Engineer: The target is a YhcH/YjgK/YiaL family protein from Vibrio: MIYGHIQHHNVNQYLPKPILRCLDYLQTVDLMELEVGQHIIDGDDIFANVMEFNTAPAESKQAEVHQDYLDIQCLIYGEERIQFCNESSKNLPATDYDAENDFFLVGNMTDASEVVLQPGMFAVFFPGEPHKPGCEIAQPEKLKKVVVKLHKRLLAN

The starting minibinder is: GINRAALAKAQRQAVRRLYRIHPSFPALAERLEALADNVDDLDHDEFDDALSPFGIGVHLEEDGDGLRLIVITGSRNYYFDSDDDDDDQ

This is the structural model for those sequences.
């Protein structure tokens, strides 16, 4: 898990090159004008899902795990709480793996931590890391975010 | 105006997909069962309102030949086109 801000170039320069490429996309496009939906960046290896929705109580949501793609979640406007934990055998799958959408859900997260995203902040979740995005801070609020999906094979090579 | 039959079809497909994804989450499953009974009568805003307590958003795109619902779970987008087959999953 990585937590940062797309404008913090002095810190971000130490990140793996495929992640830096995703951050460069986020710095180059007009985020406020980016349309809700999918945007292809590099075939099936890198694409973006742009979202607008209301946050909800953490207890009303389920955490998920990916196997093939990293999430680079960047907030455009609003506020978002994301709960997460380390990979553990104690975090039992609640569903079978959905290969088409690269996820399964978990029942509970053991030893969970959280981050709060402000506009321009990002979080990276690696394959295997449970995370529950879209959680409200104090009350439901509308947000806009982009989730860049980065295939793990780009980091292996 | 919006094509009501196309909207109802896309919303039914969305309810079925969400139910298949979240079978172990009773509160959402109950909401989806209730929606299945009356989703044909809902505008897209009413459908969005019904799902927003669970952090699920609904976005409607219209084009000249049809419409698309984008269902947003906070981690993923799911797409439902009005001209898709009304079969399964």
């Amino acid at each position: 898990m990585i937590y940062g801000h797309i404008q913090h170039h002095n810190v971000n320069q130490y990140l793996p090159k495929p992640i830096l490429r995703c951050l460069d996309y986020l710095q180059t496009v007009d985020l406020m004008e980016l349309e809700v939906g999918q945007h292809i960046i590099d075939g099936d290896d890198i694409f973006a899902n742009v979202m607008e929705f209301n946050t909800a109580p953490a207890e009303s949501k389920q955490a998920e795990v990916h196997q093939d793609y990293l999430d680079i979640q960047c907030l455009i406007y609003g506020e978002e709480r994301i709960q997460f934990c380390n990979e553990s055998s104690k975090n039992l799958p609640a569903t079978d793996y959905d290969a088409e959408n690269d996820f399964f859900l978990v029942g509970n997260m053991t030893d969970a931590s959280e981050v709060v995203l402000q506009p321009g902040m990002f979080a990276v979740f690696f394959p295997g890391e449970p995370h529950k995005p879209g959680c409200e801070i104090a009350q439901p609020e509308k947000l806009k975010k982009v989730v860049v999906k980065l295939h793990k094979r780009l980091l292996a090579n | 105006g919006i094509n009501r039959a196309a909207l109802a079809k896309a919303q039914r497909q969305a309810v079925r997909r969400l139910y298949r994804i979240h079978p172990s989450f009773p509160a959402l499953a109950e909401r989806l069962e209730a929606l299945a009974d009356n989703v044909d009568d809902l505008d897209h805003d009413e459908f969005d309102d019904a799902l927003s307590p669970f952090g699920i958003g609904v976005h409607l795109e219209e084009d000249g030949d049809g419409l698309r619902l984008i269902v947003i779970t906070g981690s993923r987008n799911y797409y439902f086109d009005s001209d898709d087959d009304d079969d399964d999953q």

Analyst: All structures and outcomes here are computed predictions, not measurements.

Engineer: The first mutant carries S24T and I70Y. Binder loop residue S24 grazes target Q62, A94 and T95, while I70, on strand 2, rests against target V36. Does this make a better or a worse binder?

Analyst: A better one, by prediction, so both edits stay. Y70 reaches target G37 as well as V36, while T24 sits much as serine did. Binder S75 gains hydrogen bonds to target N49, E64 and H66, though other bonds disappear. The broader ring may help, but neither edit is isolated.

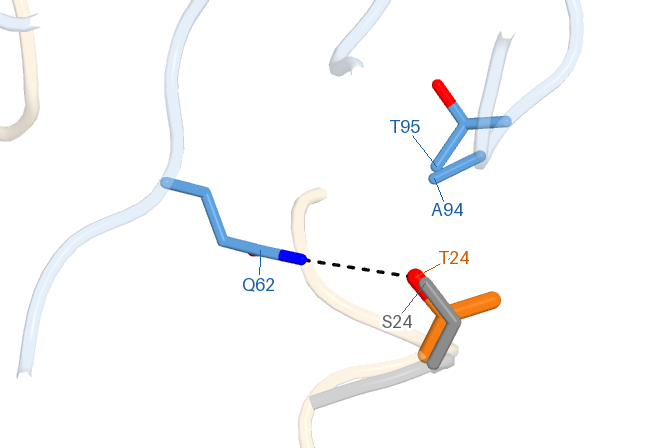
S24T beside target Q62, A94 and T95, with the old side chain gray, the new one orange and target residues blue. Dashes in these pictures mark polar contacts in a single prediction; only those that persist from model to model count as bonds in the text.

Engineer: Binder loop residue H22 hydrogen-bonds to target Q62 and touches L105; Y78, on strand 3, meets target N101. What affinity change is expected from H22Y with Y78F?

Analyst: None to speak of, so neither is kept. Y22 retains target L105 but loses the Q62 bond, and F78 still meets target N101. Ring packing may matter more here than the polar groups.

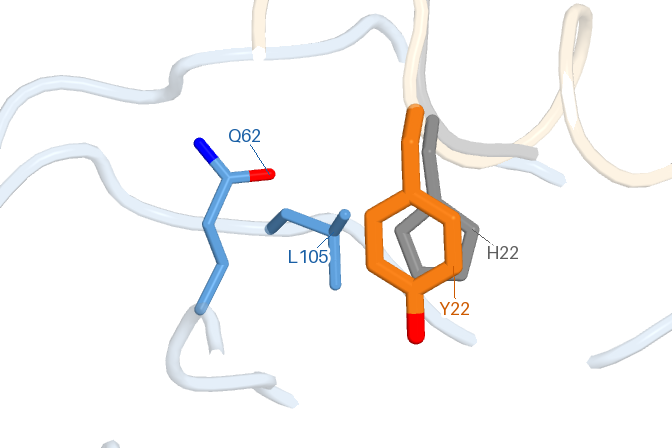
H22Y with target Q62 and L105.

Engineer: Binder loop residue S75 hydrogen-bonds to target N49, E64, H66 and K149. N77, on strand 3, bonds to the backbone of target G37 and V50. Would S75I with N77Y bind any differently from the best design so far?

Analyst: Yes, far more weakly, by prediction. No reliable pose emerges, so there are no new contacts to read. Isoleucine lacks serine's hydroxyl and both edits add bulk, so lost bonds or crowding could be responsible.

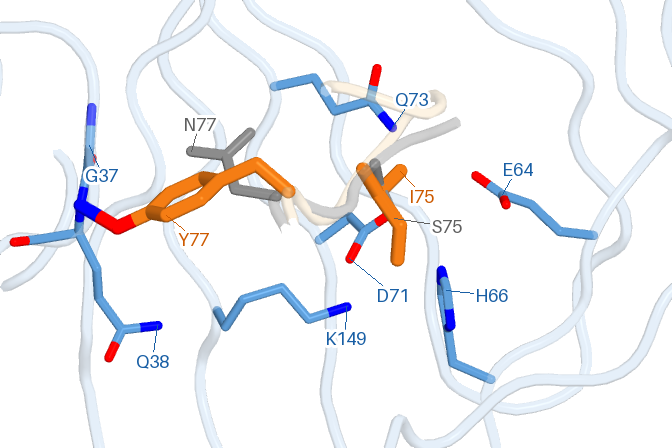
S75I and N77Y with target G37, E64, H66 and K149.

Engineer: Is the binder improved by T24S, F25N, G66R and Y70I? Its loop residue F25 lies against target S60 and Q62, beside the lightly engaged T24. On strand 2, G66 has no lasting contact and Y70 covers target V36 and G37.

Analyst: It appears not; predicted binding worsens. S24 bonds to target Q62 and N25 to the S60 backbone, while R66 stays unengaged and I70 reaches only target V36. The new hydrogen bonds may not repay the lost packing.

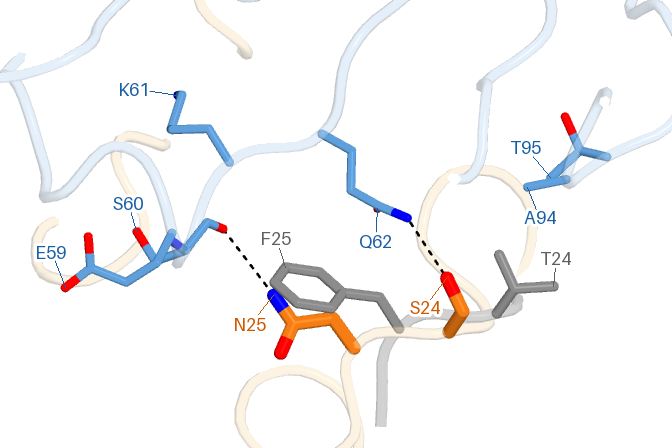
F25N and T24S with target S60, K61, Q62 and T95.

Engineer: Suppose T24S and F25N, near target Q62, come instead with H44L in helix 3 and T73A in strand 2, where neither old residue steadily touches the target. Gain or loss?

Analyst: A large predicted loss. S24 and N25 form the same bonds, L44 remains unengaged, and A73 brushes target E64. Binder S75 gains a bond to target D71 but loses those to N49 and K149. That disturbance may contribute, though no single edit can be blamed.

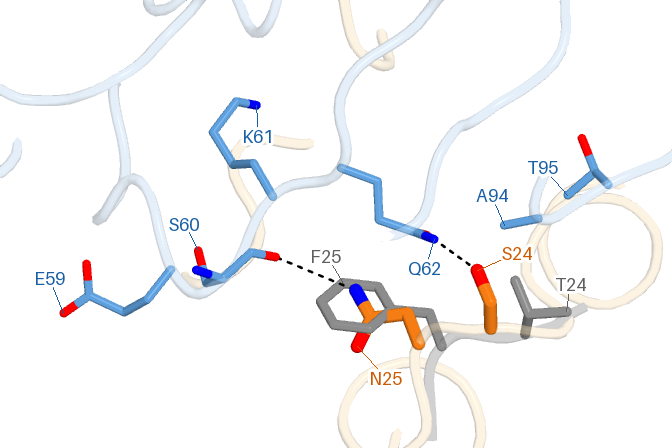
F25N and T24S near target S60, Q62, A94 and T95.

Engineer: I'm worried F25L with G74Y might wreck binding. F25 leans on target S60 and Q62, and binder loop residue G74 skims target M51, E64 and P133. Should I be?

Analyst: Yes, binding is predicted to worsen greatly. L25 keeps only target Q62. Y74 settles against target F103 and L105, while binder H22 loses its hold on Q62 and L105. The bulky tyrosine may displace existing contacts.

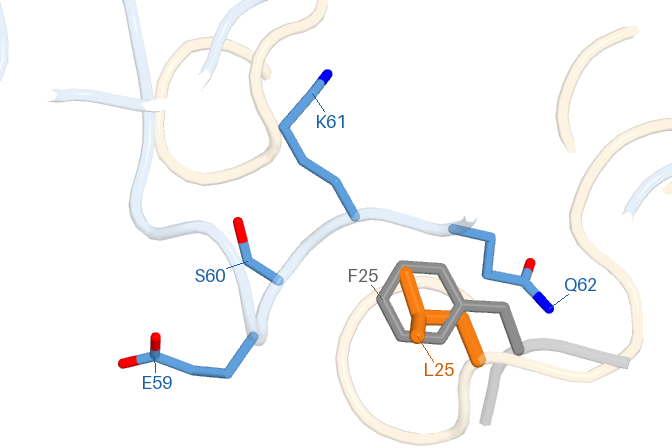
F25L with target E59, S60, K61 and Q62.

Engineer: Binder H59, on strand 1, shares target V36 with binder Y70. Do H59K and Y70M make a better or a worse binder?

Analyst: A worse one, as modelled. K59 hardly reaches target V36, and M70 keeps V36 but loses G37. Two flexible side chains may cover this nonpolar spot less well than the rings do.

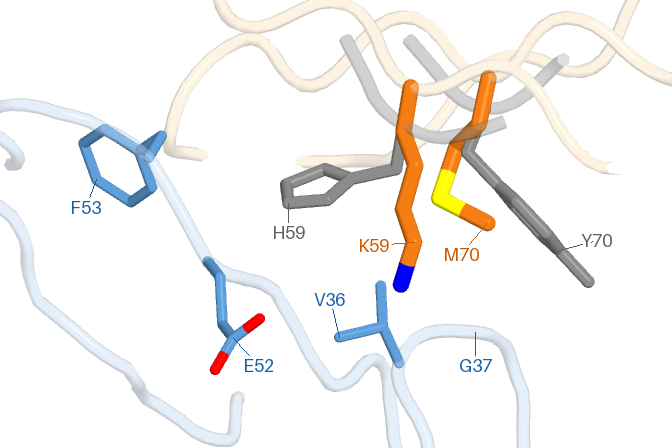
Y70M and H59K with target V36, G37, E52 and F53.

Engineer: What affinity change is expected from F25Y, Y70F, G74I and N77E? The old rings lie on target S60 and Q62, and V36 and G37, respectively. G74 grazes target M51, E64 and P133, and N77 bonds to the target backbone.

Analyst: A large predicted decrease. The binder has no dependable placement, so contacts cannot explain it. A branched residue replacing a loop glycine, or a charge beside the target backbone, could each be costly.

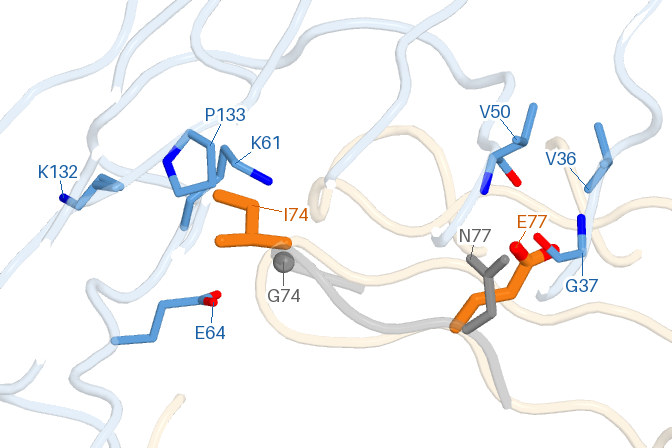
N77E and G74I laid onto the earlier design's pose, with target G37, V50, E64 and P133.

Engineer: Would H22Y with N77L bind any differently? H22 contacts target Q62 and L105, and N77 has its bonds to target G37 and V50.

Analyst: Yes, more strongly, by prediction, and this becomes the best design so far. Y22 rests on target L105, while L77 trades hydrogen bonds for packing against target G37, N49 and M51. Since H22Y changes little when paired with Y78F, leucine is the likelier contributor, plausibly because it suits the nonpolar methionine.

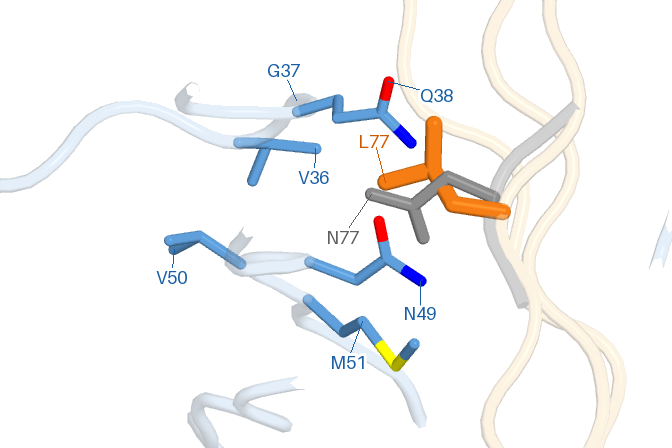
N77L with target G37, N49, V50 and M51.

Engineer: With Y22 now on target L105, and L77 on target G37, N49 and M51, is the binder improved by Y22T and L77V?

Analyst: It appears not; computed binding worsens sharply. T22 makes no lasting contact, and V77 keeps target N49 and M51 but loses G37. Both side chains are probably too short to fill their sites.

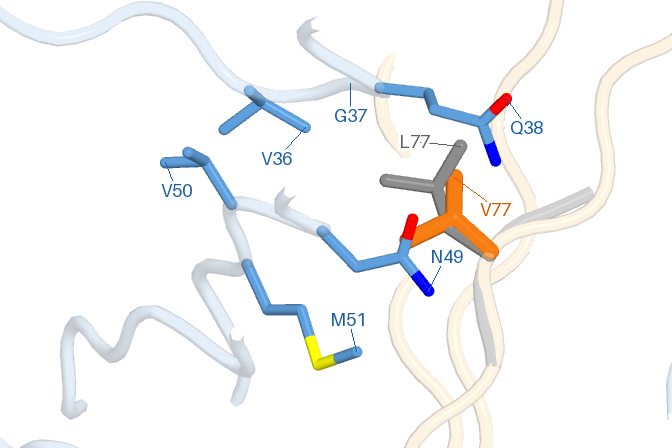
L77V with target G37, N49 and M51.

Engineer: Binder S75 now bonds to target N49, E64, H66, D71 and K149, while the binder's terminal Q89 has no regular partner. Would S75W with Q89D be a gain or a loss?

Analyst: A predicted loss. W75 presses against target E64, H66, F103 and P133 but bonds only to E64, and binder R76 loses its salt bridge to that glutamate. D89 stays free. Added surface seems a poor substitute for the polar network.

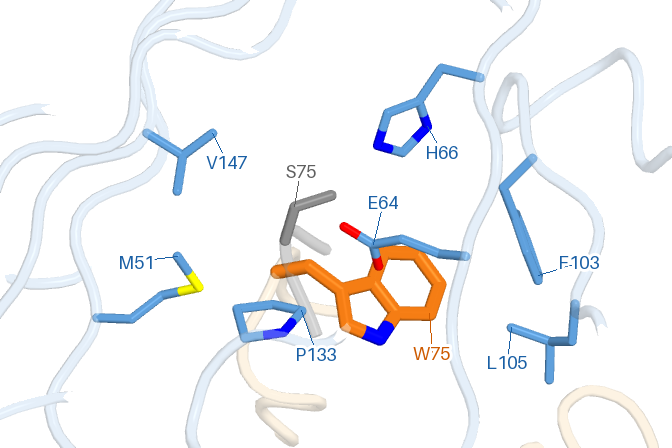
S75W with target E64, H66, F103 and P133.

Engineer: Should I worry about E61I with Q89K? Binder E61, on strand 1, sits near the similarly charged target E35, and Q89 is unengaged.

Analyst: No, predicted binding is about the same, and the edits are not kept. Neither new residue holds the target, though binder H59 picks up target E52. The repulsion that disappears is presumably minor.

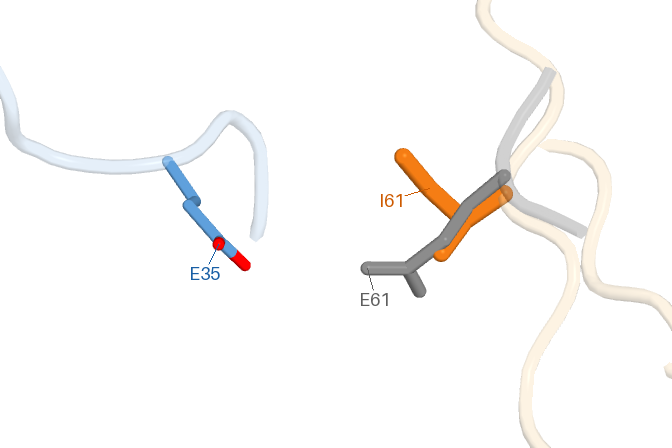
E61I with target E35.

Engineer: Do Y22L, F25T, S52L and L77V make a better or a worse binder? Y22 touches target L105, F25 spans target S60 to Q62, S52 in helix 3 skims target N54 to A56, and L77 covers target G37, N49 and M51.

Analyst: A far worse one, by prediction. L52 gains packing against target N54, but L22 only brushes target L105, T25 disengages, and V77 again loses target G37. Shrinking three packing residues probably outweighs the gain.

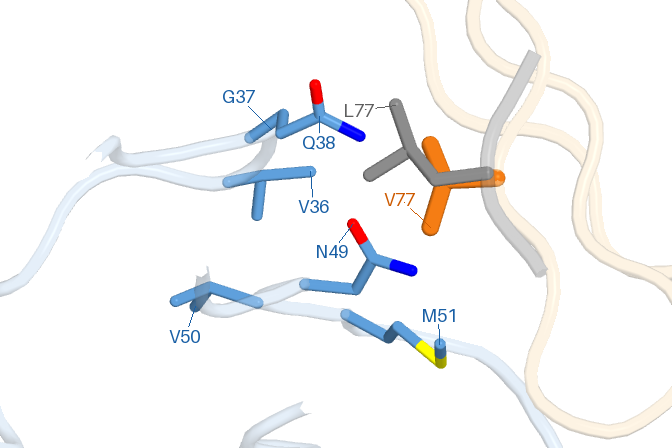
L77V near target V36, G37, N49 and M51.

Engineer: What change is expected from Y22H, E61W, S75Q and R76Q? Y22 meets target L105, E61 lies near target E35, and S75 holds its polar network. R76, on strand 3, pairs with target E64 and lies against F103.

Analyst: A large decrease in predicted affinity. H22 makes only glancing contact and W61 nothing steady. Q75 exchanges serine's bonds for one to the target Q62 backbone, and Q76 reduces the salt bridge to a hydrogen bond. The weakened network around target E64 is a likely cause, though not an isolated one.

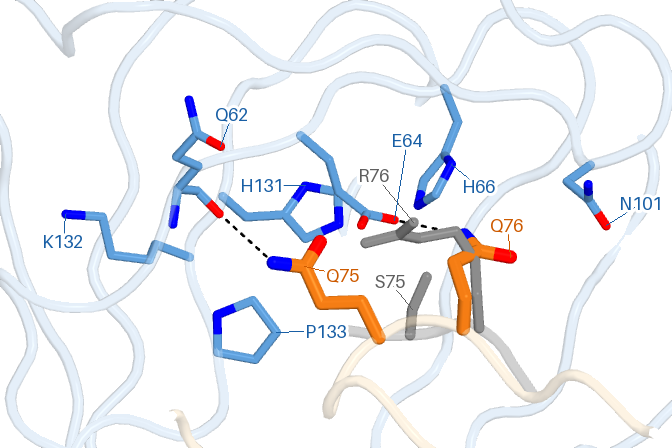
S75Q and R76Q with target Q62, E64, H66 and P133.

Engineer: Would F25H, D48E, Y70I and T73D bind any differently? F25 spans target S60 to Q62, D48 in helix 3 is unengaged, Y70 covers target V36 and G37, and T73 grazes target E64.

Analyst: Yes, more strongly, as modelled, so all four are kept. H25 bonds to the target S60 backbone, I70 keeps target V36, and E48 and D73 engage no more than their predecessors. Binder Y22 gains target Q62, and binder Y79 bonds to the target Q38 backbone. Histidine may usefully combine a ring with a hydrogen bond, but the contacts do not single out a cause.

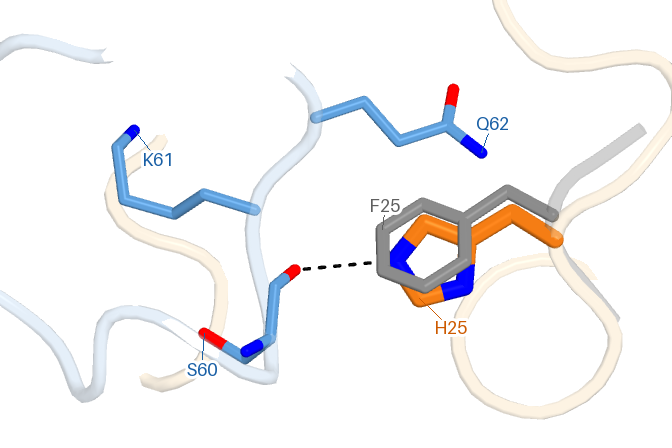
F25H with target S60, K61 and Q62.

Engineer: Which design is best overall?

Analyst: That last mutant, predicted to bind far better than the start. It carries H22Y, S24T, F25H, D48E, T73D and N77L, with position 70 back to isoleucine: GINRAALAKAQRQAVRRLYRIYPTHPALAERLEALADNVDDLDHDEFEDALSPFGIGVHLEEDGDGLRLIVIDGSRLYYFDSDDDDDDQ

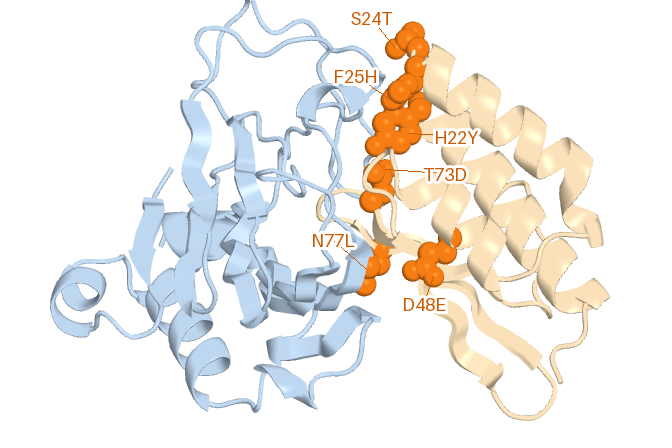
The final complex, with the target pale blue, the binder pale orange and side chains that differ from the start as orange spheres.

Engineer: What does this target want from a binder?

Analyst: The predictions favor a polar center flanked by packing. In the binder, that means a small serine at 75, bonding to target E64, H66 and K149, and arginine at 76, pairing with target E64. They favor leucine at 77 against target G37, N49 and M51, a ring at 22 on target L105, and histidine or phenylalanine at 25 beside target S60. Either isoleucine or tyrosine at 70 can cover target V36. The unedited binder I21 and I72 add nonpolar contact with target F103, and M51 and F53, respectively.

The predictions disfavor bulk at binder 74 or 75 and shortened side chains at 22, 25 and 77, while charge edits at 61 and 89 seem to offer little. Because every mutant combines edits, these preferences remain inferences.